Student: The target is endoribonuclease YbeY from Eubacteriales.

Target sequence: MIIYFAEEELCSEHLIEIMKKSAEYCLEAEGLDSEACEISVSFVSKNRIRELNRAYRGIDKVTDVLSFPQYEAKEYMTGPLIELGDVVICRERAEEQSETFAHSFERELLYLFVHSMLHLLGYDHMEDDDKKEMRVKEEEIMKYLNLGR

Starting binder sequence: QEEEELLKMYAEFSIVQLEFEIEQYEFRLRRMAERLANGDDDEESIEEYIKYAALALIFLQRELEKRKANQ

The two are predicted to dock like this:
């Protein structure tokens, strides 16, 4: 599993290792070869993520994370090279949320990353059943890593 | 074919989307070139991706230039 950071990352080596383990766990649980998979992660300002949120989702608001999948569903994730897509995180918003939830900033980043992973894998929260399944998967991964939200 | 689908999709993109997609494809191409140089992965799959990404980038840049010409 390869995670590319679009710029000099702001994550500790410890956090990066946990992110890799969470991604590998999630991918293997979905029956994918994690060694074939890669993702990009970038950190952007509040203004930038608001601009992207408006451009791609029609929502003119700051959000904590946006995911840009390269595949419509897991069935299409085939071959020896699987570019899952891009995760764009607003660091400032994540810091605000970690304070609101009384969690560490690193725990918040990991949650946003795991949430984004499930979106890239085709989990869609438009349907109630999909939302429930996605939440179950999120909790399984966070429990595996001994981190609850 | 693939080319026609890309052109239709990019014609619907805003300038913000075109610029973001260009940035992402440029980043991916840089990473794929590094992987080829290091010999770490399936060279054929990486080369196939590079061909696709380079084509996508050409079409994105063409569309963006059209928008700048109309400003």
């Amino acid at each position: 599993m390869i995670i590319y950071f679009a710029e000099e990352e702001l994550c500790s080596e410890h956090l990066i290792e946990i992110m890799k383990k969470s991604a590998e766990y999630c991918l293997e649980a979905e029956g994918l070869d994690s060694e074939a998979c890669e993702i990009s992660v970038s950190f952007v300002s509040k203004n930038r993520i608001r601009e992207l949120n408006r451009a791609y989702r029609g929502i003119d608001k700051v959000t904590d994370v946006l995911s840009f999948p390269q595949y419509e569903a897991k069935e299409y994730m085939t071959g020896p090279l699987i570019e899952l897509g891009d995760v764009v995180i607003c660091r400032e918003r994540a810091e605000e949320q970690s304070e609101t939830f009384a969690h560490s900033f690193e725990r918040e980043l990991l949650y946003l990353f795991v949430h984004s992973m499930l979106h890239l894998l085709g989990y869609d929260h438009m349907e109630d059943d999909d939302k429930k399944e996605m939440r179950v998967k999120e909790e399984e991964i966070m429990k595996y890593l001994n981190l609850g939200r | 074919q693939e080319e026609e689908e890309l052109l239709k999709m990019y014609a619907e993109f805003s300038i913000v989307q075109l610029e973001f997609e260009i940035e992402q494809y440029e980043f991916r191409l840089r990473r794929m070139a590094e992987r080829l140089a290091n010999g770490d992965d399936d060279e054929e799959s990486i080369e196939e991706y590079i061909k696709y990404a380079a084509l996508a980038l050409i079409f994105l840049q063409r569309e963006l230039e059209k928008r700048k010409a109309n400003q």

Every structure and effect here is computed, and none has been confirmed by experiment.

Suppose the binder has E to D at position 21 and R to I at 31. E21 hydrogen-bonds to the target's Y56, and R31 rests against its Y4. Is it predicted to bind more poorly?

Tutor: Yes, far more poorly, with no reliable placement. Shortened reach toward Y56 or the lost positive charge could be responsible. The starting binder remains the parent sequence, which only an improvement replaces.

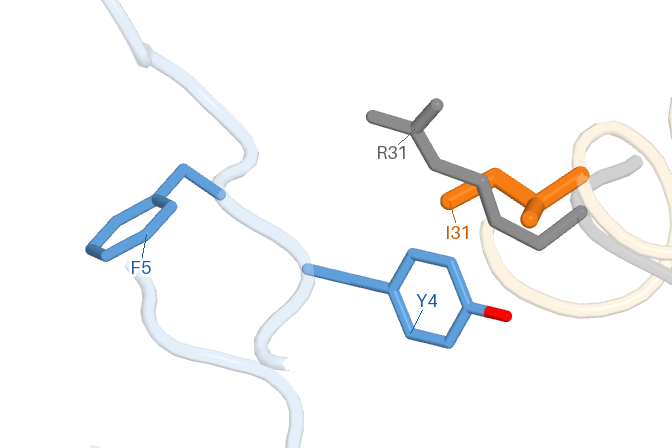
R to I at binder position 31 near target Y4 and F5, with the old side chain gray, the new orange and target residues blue. Only one of the repeated predictions is pictured each time, with dashes for its possible hydrogen bonds; the description keeps to bonds found in a majority of the models.

Student: Would F to M at position 20, E to N at 23, R to H at 35 and I to L at 46 help or hurt predicted binding? F20 nestles among the target's L52, Y56, F68 and V88; E23 and R35 form salt bridges with its R48 and E38; I46 grazes its L81.

Tutor: Hurt, badly, leaving the binding position uncertain. Giving up a ring in a hydrophobic patch and two charge pairs plausibly explains it.

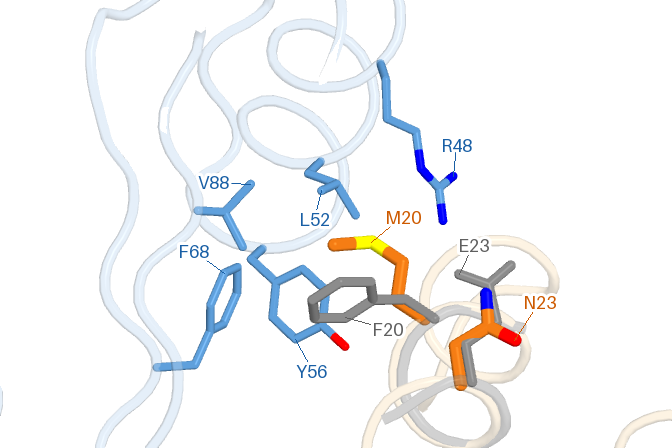
F to M at position 20 and E to N at 23, overlaid on the parent's pose, near target R48, L52, Y56, F68 and V88.

Student: After E to F at position 21 and F to N at 27, does predicted binding go down? E21 bonds to target Y56, and F27 covers target Y4, F5, A6 and S40.

Tutor: Yes, steeply, and no dependable complex emerges. Phenylalanine cannot keep that hydrogen bond, and asparagine may be too polar for position 27.

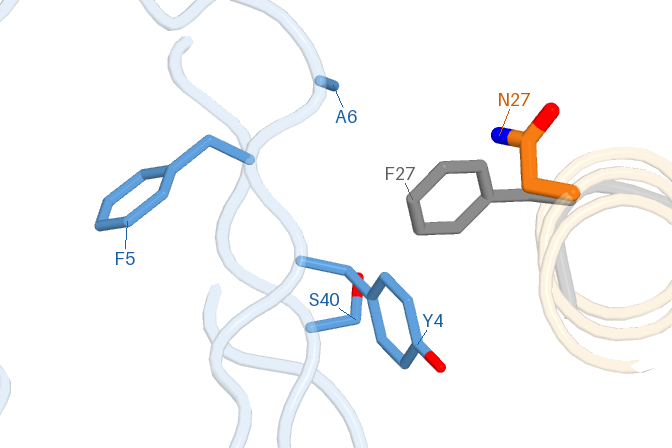
F to N at position 27, near target Y4, F5, A6 and S40.

Student: With F to L at position 27, on that same patch, and D to K at 42, which touches target P80, is the modelled complex more or less stable?

Tutor: More stable. L27 touches only target A6, while K42 keeps P80 and hydrogen-bonds to the backbone of target E35. Lysine may suit this acidic neighborhood, though either change could be responsible. This becomes the parent sequence.

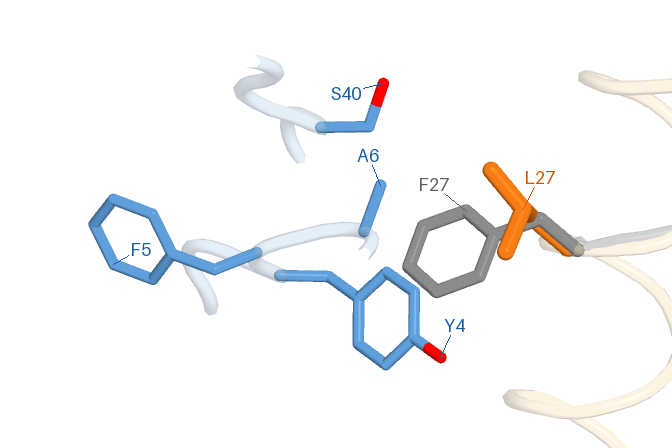
F to L at position 27, near target Y4, F5, A6 and S40.

Student: Do L to K at position 7 and M to K at 32 cost any predicted binding? L7 has no lasting contact; M32 lies against target L81 and E83.

Tutor: No, it holds, and the parent stays. K32 forms salt bridges with target E38 and E83, but binder R31 loses those same bridges, suggesting an even trade.

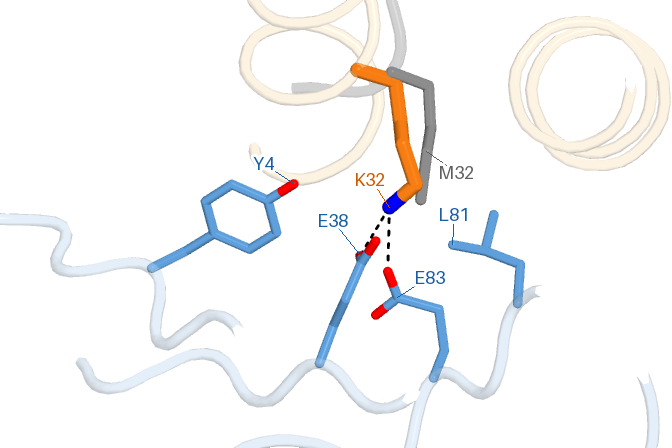
M to K at position 32, near target Y4, E38, L81 and E83.

Student: Suppose we have L to R at position 27, which touches target A6, and S to L at 45, which skims target P80 and L81. Is a poorer binder expected?

Tutor: Yes. R27 still meets A6 and L45 leans on P80, but binder M32 loses L81. The bulkier side chains may disturb the fit.

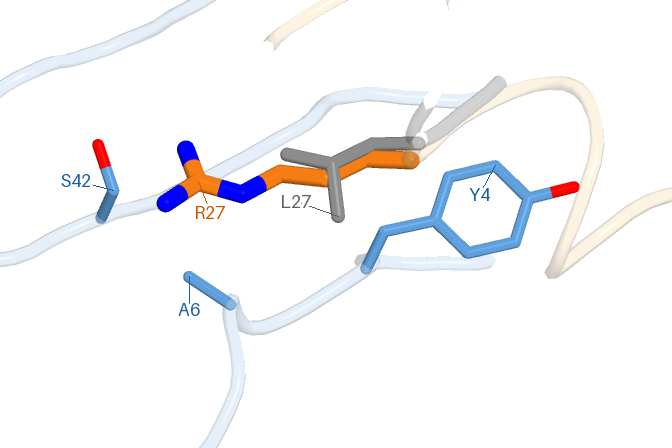
L to R at position 27, near target Y4, A6 and S42.

Student: Would L to T at position 27 and R to Q at 35 help or hurt in the prediction? L27 touches target A6; R35 touches target I2 and pairs with E38.

Tutor: Hurt. T27 makes no lasting contact, and Q35 has only a hydrogen bond to target Y4. Lost packing and the missing salt bridge probably outweigh it.

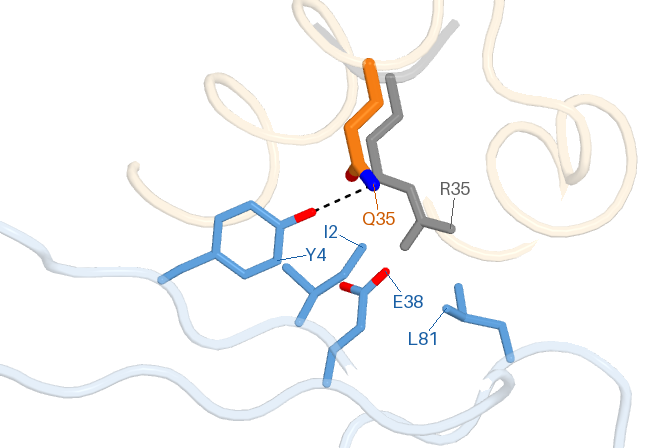
R to Q at position 35, near target I2, Y4, E38 and L81.

Student: Does computed binding fall after E to D at position 21, R to V at 28, R to L at 31 and S to E at 45? On the target, E21 bonds to Y56, R28 pairs with D86, R31 contacts Y4, E38 and E83, and S45 brushes P80 and L81.

Tutor: Yes, sharply. D21 keeps its bond and E45 lies against P80 and L81, but V28 and L31 merely touch Y4. Removing two arginines and adding an acid likely suits this acidic surface poorly.

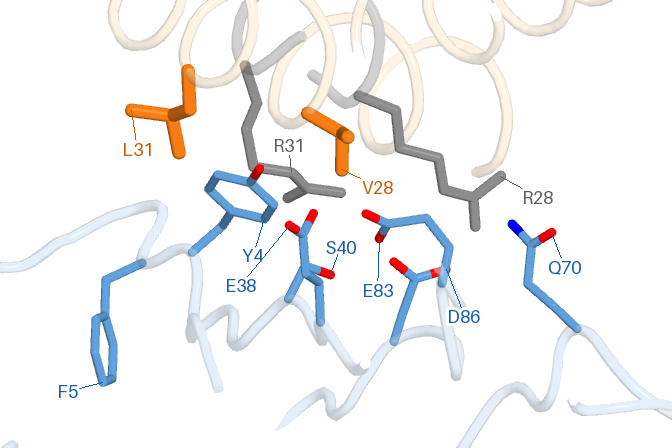
R to V at position 28 and R to L at 31, near target Y4, E38, E83 and D86.

Student: With R to T at position 28 and K to V at 42, is the predicted complex more or less stable? R28 pairs with target D86; K42 contacts target P80 and the E35 backbone.

Tutor: Much less stable, with no trustworthy arrangement. Again two positive charges disappear, which may be the cause.

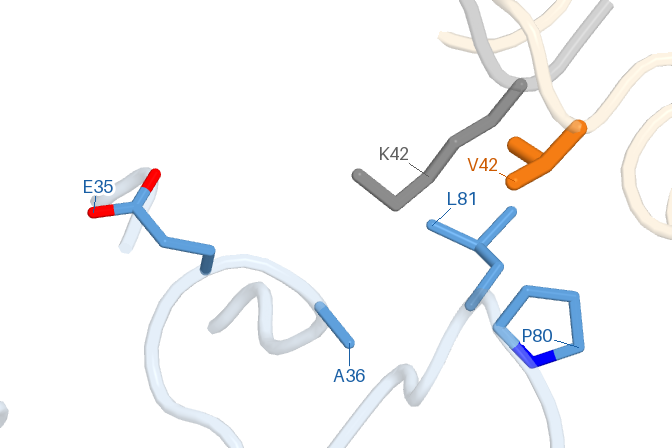
K to V at position 42, near target E35, A36, P80 and L81.

Student: Do I to Y at position 46 and Y to F at 49 cost predicted binding? I46 grazes target L81, and Y49 rests on L81 and E83.

Tutor: Yes, binding is lost. Y46 settles against L81, F49 keeps only E83, and binder L27 and M32 each lose a contact. The added ring may shift the helices.

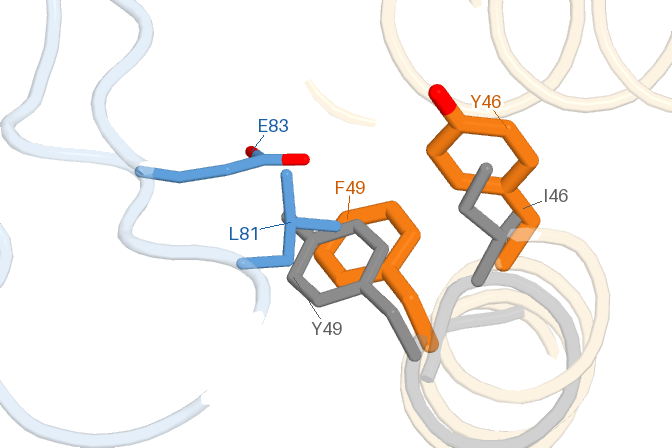
I to Y at position 46 and Y to F at 49, near target L81 and E83.

Student: Suppose we make S to N at position 14, R to G at 31, M to K at 32 and K to E at 51. On the target, S14 skims A55, R31 contacts Y4, E38 and E83, M32 touches L81 and E83, and K51 has no regular partner. Is predicted binding poorer?

Tutor: No, better, and this becomes the parent sequence. K32 takes over the E38 and E83 salt bridges and hydrogen-bonds to Y4, while binder Q24 and L27 reach target S40. Binder N14, G31 and E51 make little contact. K32 brought no gain earlier beside R31, so glycine may relieve competition, but no change is isolated.

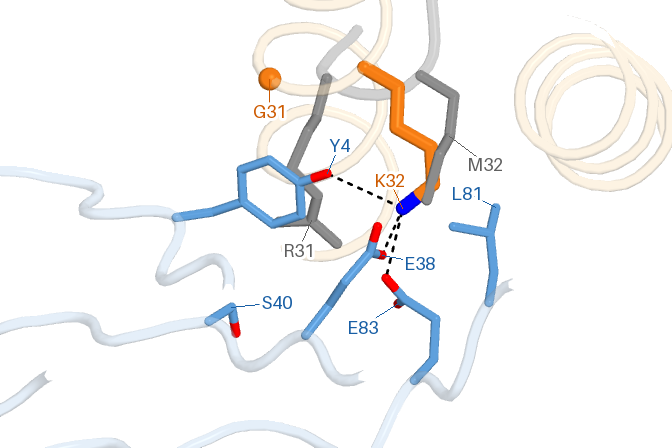
R to G at position 31 and M to K at 32, near target Y4, E38, S40, L81 and E83.

Student: Would Q to M at position 24, E to A at 43, I to L at 46 and A to R at 54 help or hurt modelled binding? Q24 hydrogen-bonds to target S40 and D86, I46 grazes target L81, and the others lack lasting contacts.

Tutor: Neither, really, so the parent stays. M24 loses both bonds but still lies against D86, and L46 meets L81. Packing may compensate.

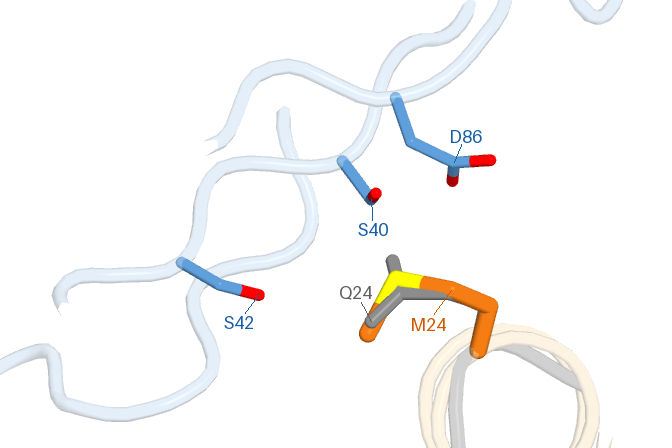
Q to M at position 24, near target S40, S42 and D86.

Student: Does predicted binding drop after N to G at position 14, E to D at 19, F to S at 20 and R to A at 28? N14 and E19 brush target A55 and R48, F20 fills the hydrophobic patch, and R28 pairs with target E83 and D86.

Tutor: Yes, drastically, and the binder's placement is uncertain. The small replacements at 20 and 28 probably remove two anchors.

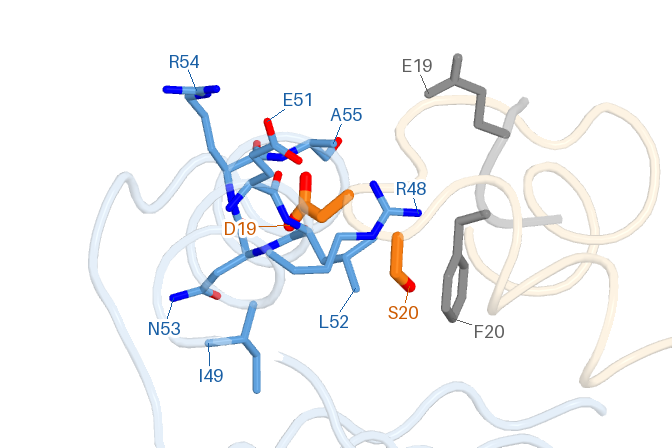
E to D at position 19 and F to S at 20, overlaid on the parent's pose, near target R48, E51, L52 and A55.

Student: With E to I at position 21, Q to Y at 24, G to V at 31 and S to I at 45, is the computed complex more or less stable? On the target, E21 bonds to Y56, Q24 to S40 and D86, G31 skims Y4, and S45 touches P80 and L81.

Tutor: Far less stable. Y24, V31 and I45 all make contact, but the hydrogen bonds from 21 and 24 vanish, as does R28's bridge to target D86. Bulk apparently cannot replace that polar network.

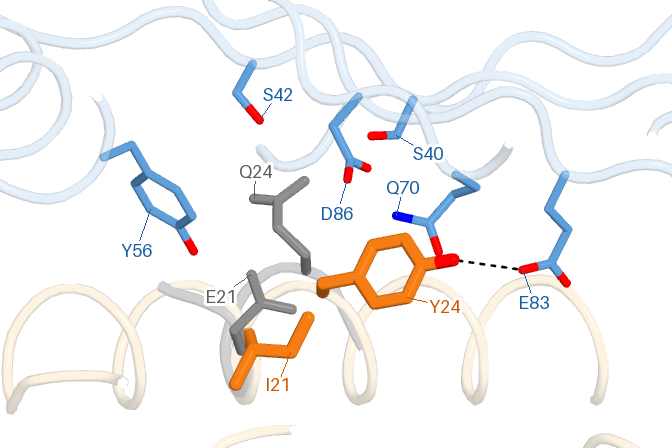
E to I at position 21 and Q to Y at 24, near target S40, Y56, E83 and D86.

Student: Do E to D at position 23, R to Q at 28, K to L at 32 and R to K at 35 cost predicted binding? These pair respectively with target R48, E83 and D86, E38 and E83, and E38.

Tutor: Yes, heavily, and no convincing complex forms. Two charges go and two have shorter reach, likely undermining the salt bridges.

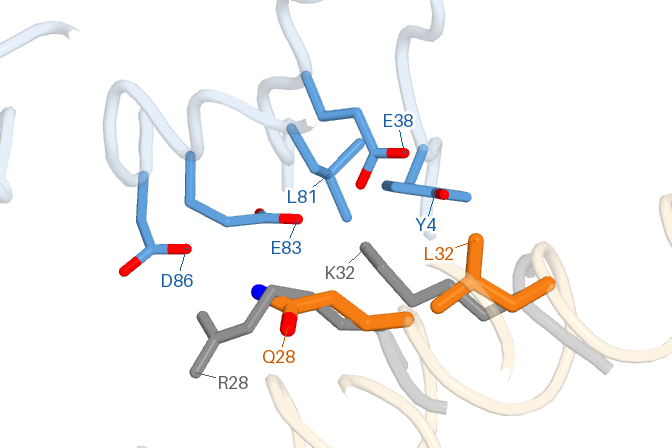
R to Q at position 28 and K to L at 32, near target Y4, E38, E83 and D86.

Student: Suppose we have V to I at position 16, Q to M at 17, E to K at 34 and N to A at 70. V16 touches target E51 and A55; Q17 contacts and hydrogen-bonds to target A55 and Y56; the others lack regular partners. Is a poorer binder predicted?

Tutor: No, about as good, and the parent stays. I16 and M17 preserve the packing, so the lost bond to the A55 backbone seems dispensable.

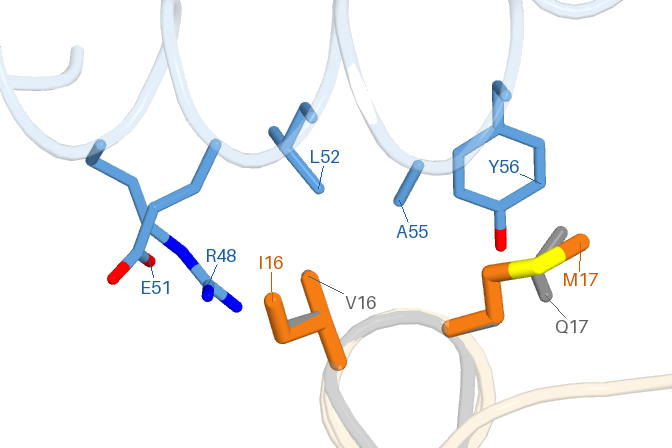
V to I at position 16 and Q to M at 17, near target E51, A55 and Y56.

Student: Would Q to M at position 17 and N to A at 70 help or hurt predicted binding alongside K to L at 42 and S to A at 45? K42 and S45 both touch target P80 and L81.

Tutor: Hurt. M17 reaches target F68, L42 loses L81, and binder F20 and E21 lose target Y56. The changes at 17 and 70 were just tolerated, which points tentatively to 42 or 45.

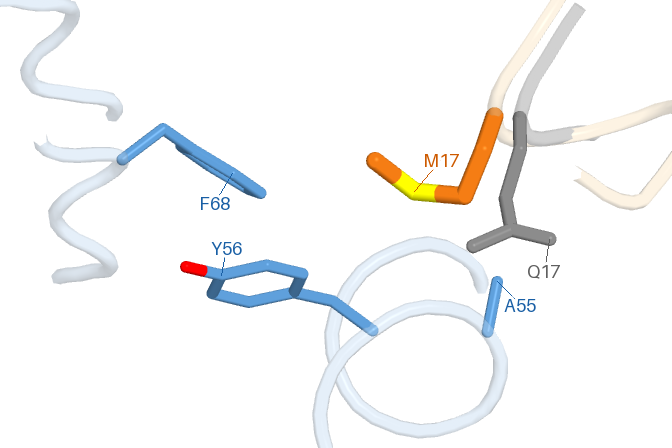
Q to M at position 17, near target A55, Y56 and F68.

Student: Does expected binding decline after E to T at position 21, G to Q at 31, K to Q at 32 and K to M at 42? On the target, E21 bonds to Y56, G31 skims Y4, K32 engages Y4, E38 and E83, and K42 touches P80 and L81.

Tutor: Yes. T21 and M42 keep their contacts and Q31 meets Y4, but Q32 offers E38 and E83 only neutral hydrogen bonds. Lost charge is a likely reason.

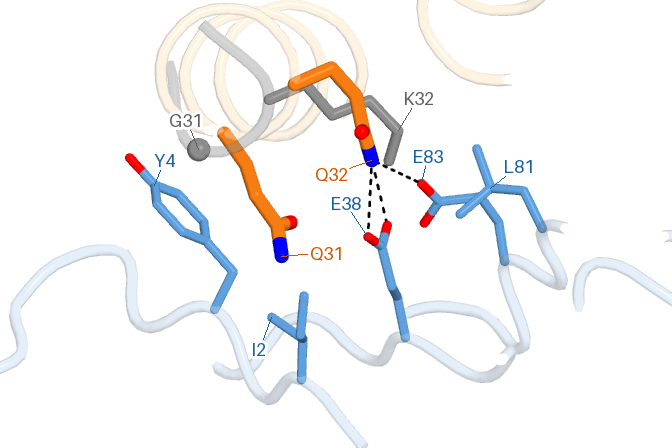
G to Q at position 31 and K to Q at 32, near target Y4, E38 and E83.

Student: Which design comes out best, and what does this target want?

Tutor: The variant carrying N14, L27, G31, K32, K42 and E51, predicted to bind far better than the start, with a confidently modelled interface.

Its sequence: QEEEELLKMYAEFNIVQLEFEIEQYELRLRGKAERLANGDDKEESIEEYIEYAALALIFLQRELEKRKANQ

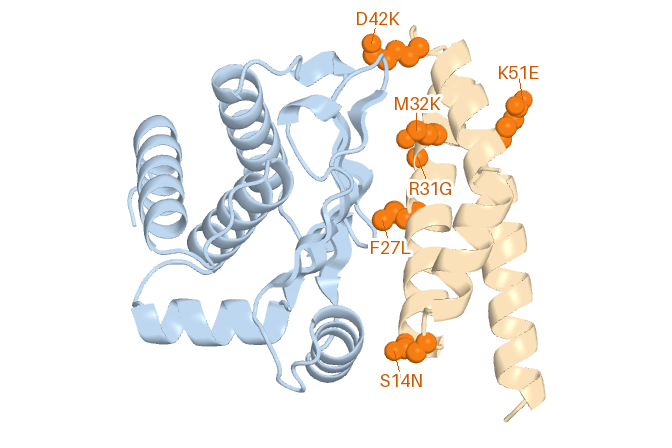
The final complex, target pale blue and binder pale orange, with changed side chains as orange spheres.

Tutor: The predictions favor an interface carried mainly by the binder's second helix. They favor aromatic F20 against target L52, Y56, F68 and V88, E21 bonding to target Y56, and E23 opposite target R48. Long, positive R28, K32 and R35 suit the target's acidic E38, E83 and D86. Leucine fits at 27, glycine at 31 accompanies K32 well, and K42 and S45 meet target P80 and L81. Positions 16, 17 and 24 tolerate some hydrophobic replacements.

Because changes come in groups, individual roles remain inferences. Still, the predictions argue against replacing F20 or E21, putting polar residues at 27, and above all removing positive charge from the acidic patch without another residue taking over its salt bridges.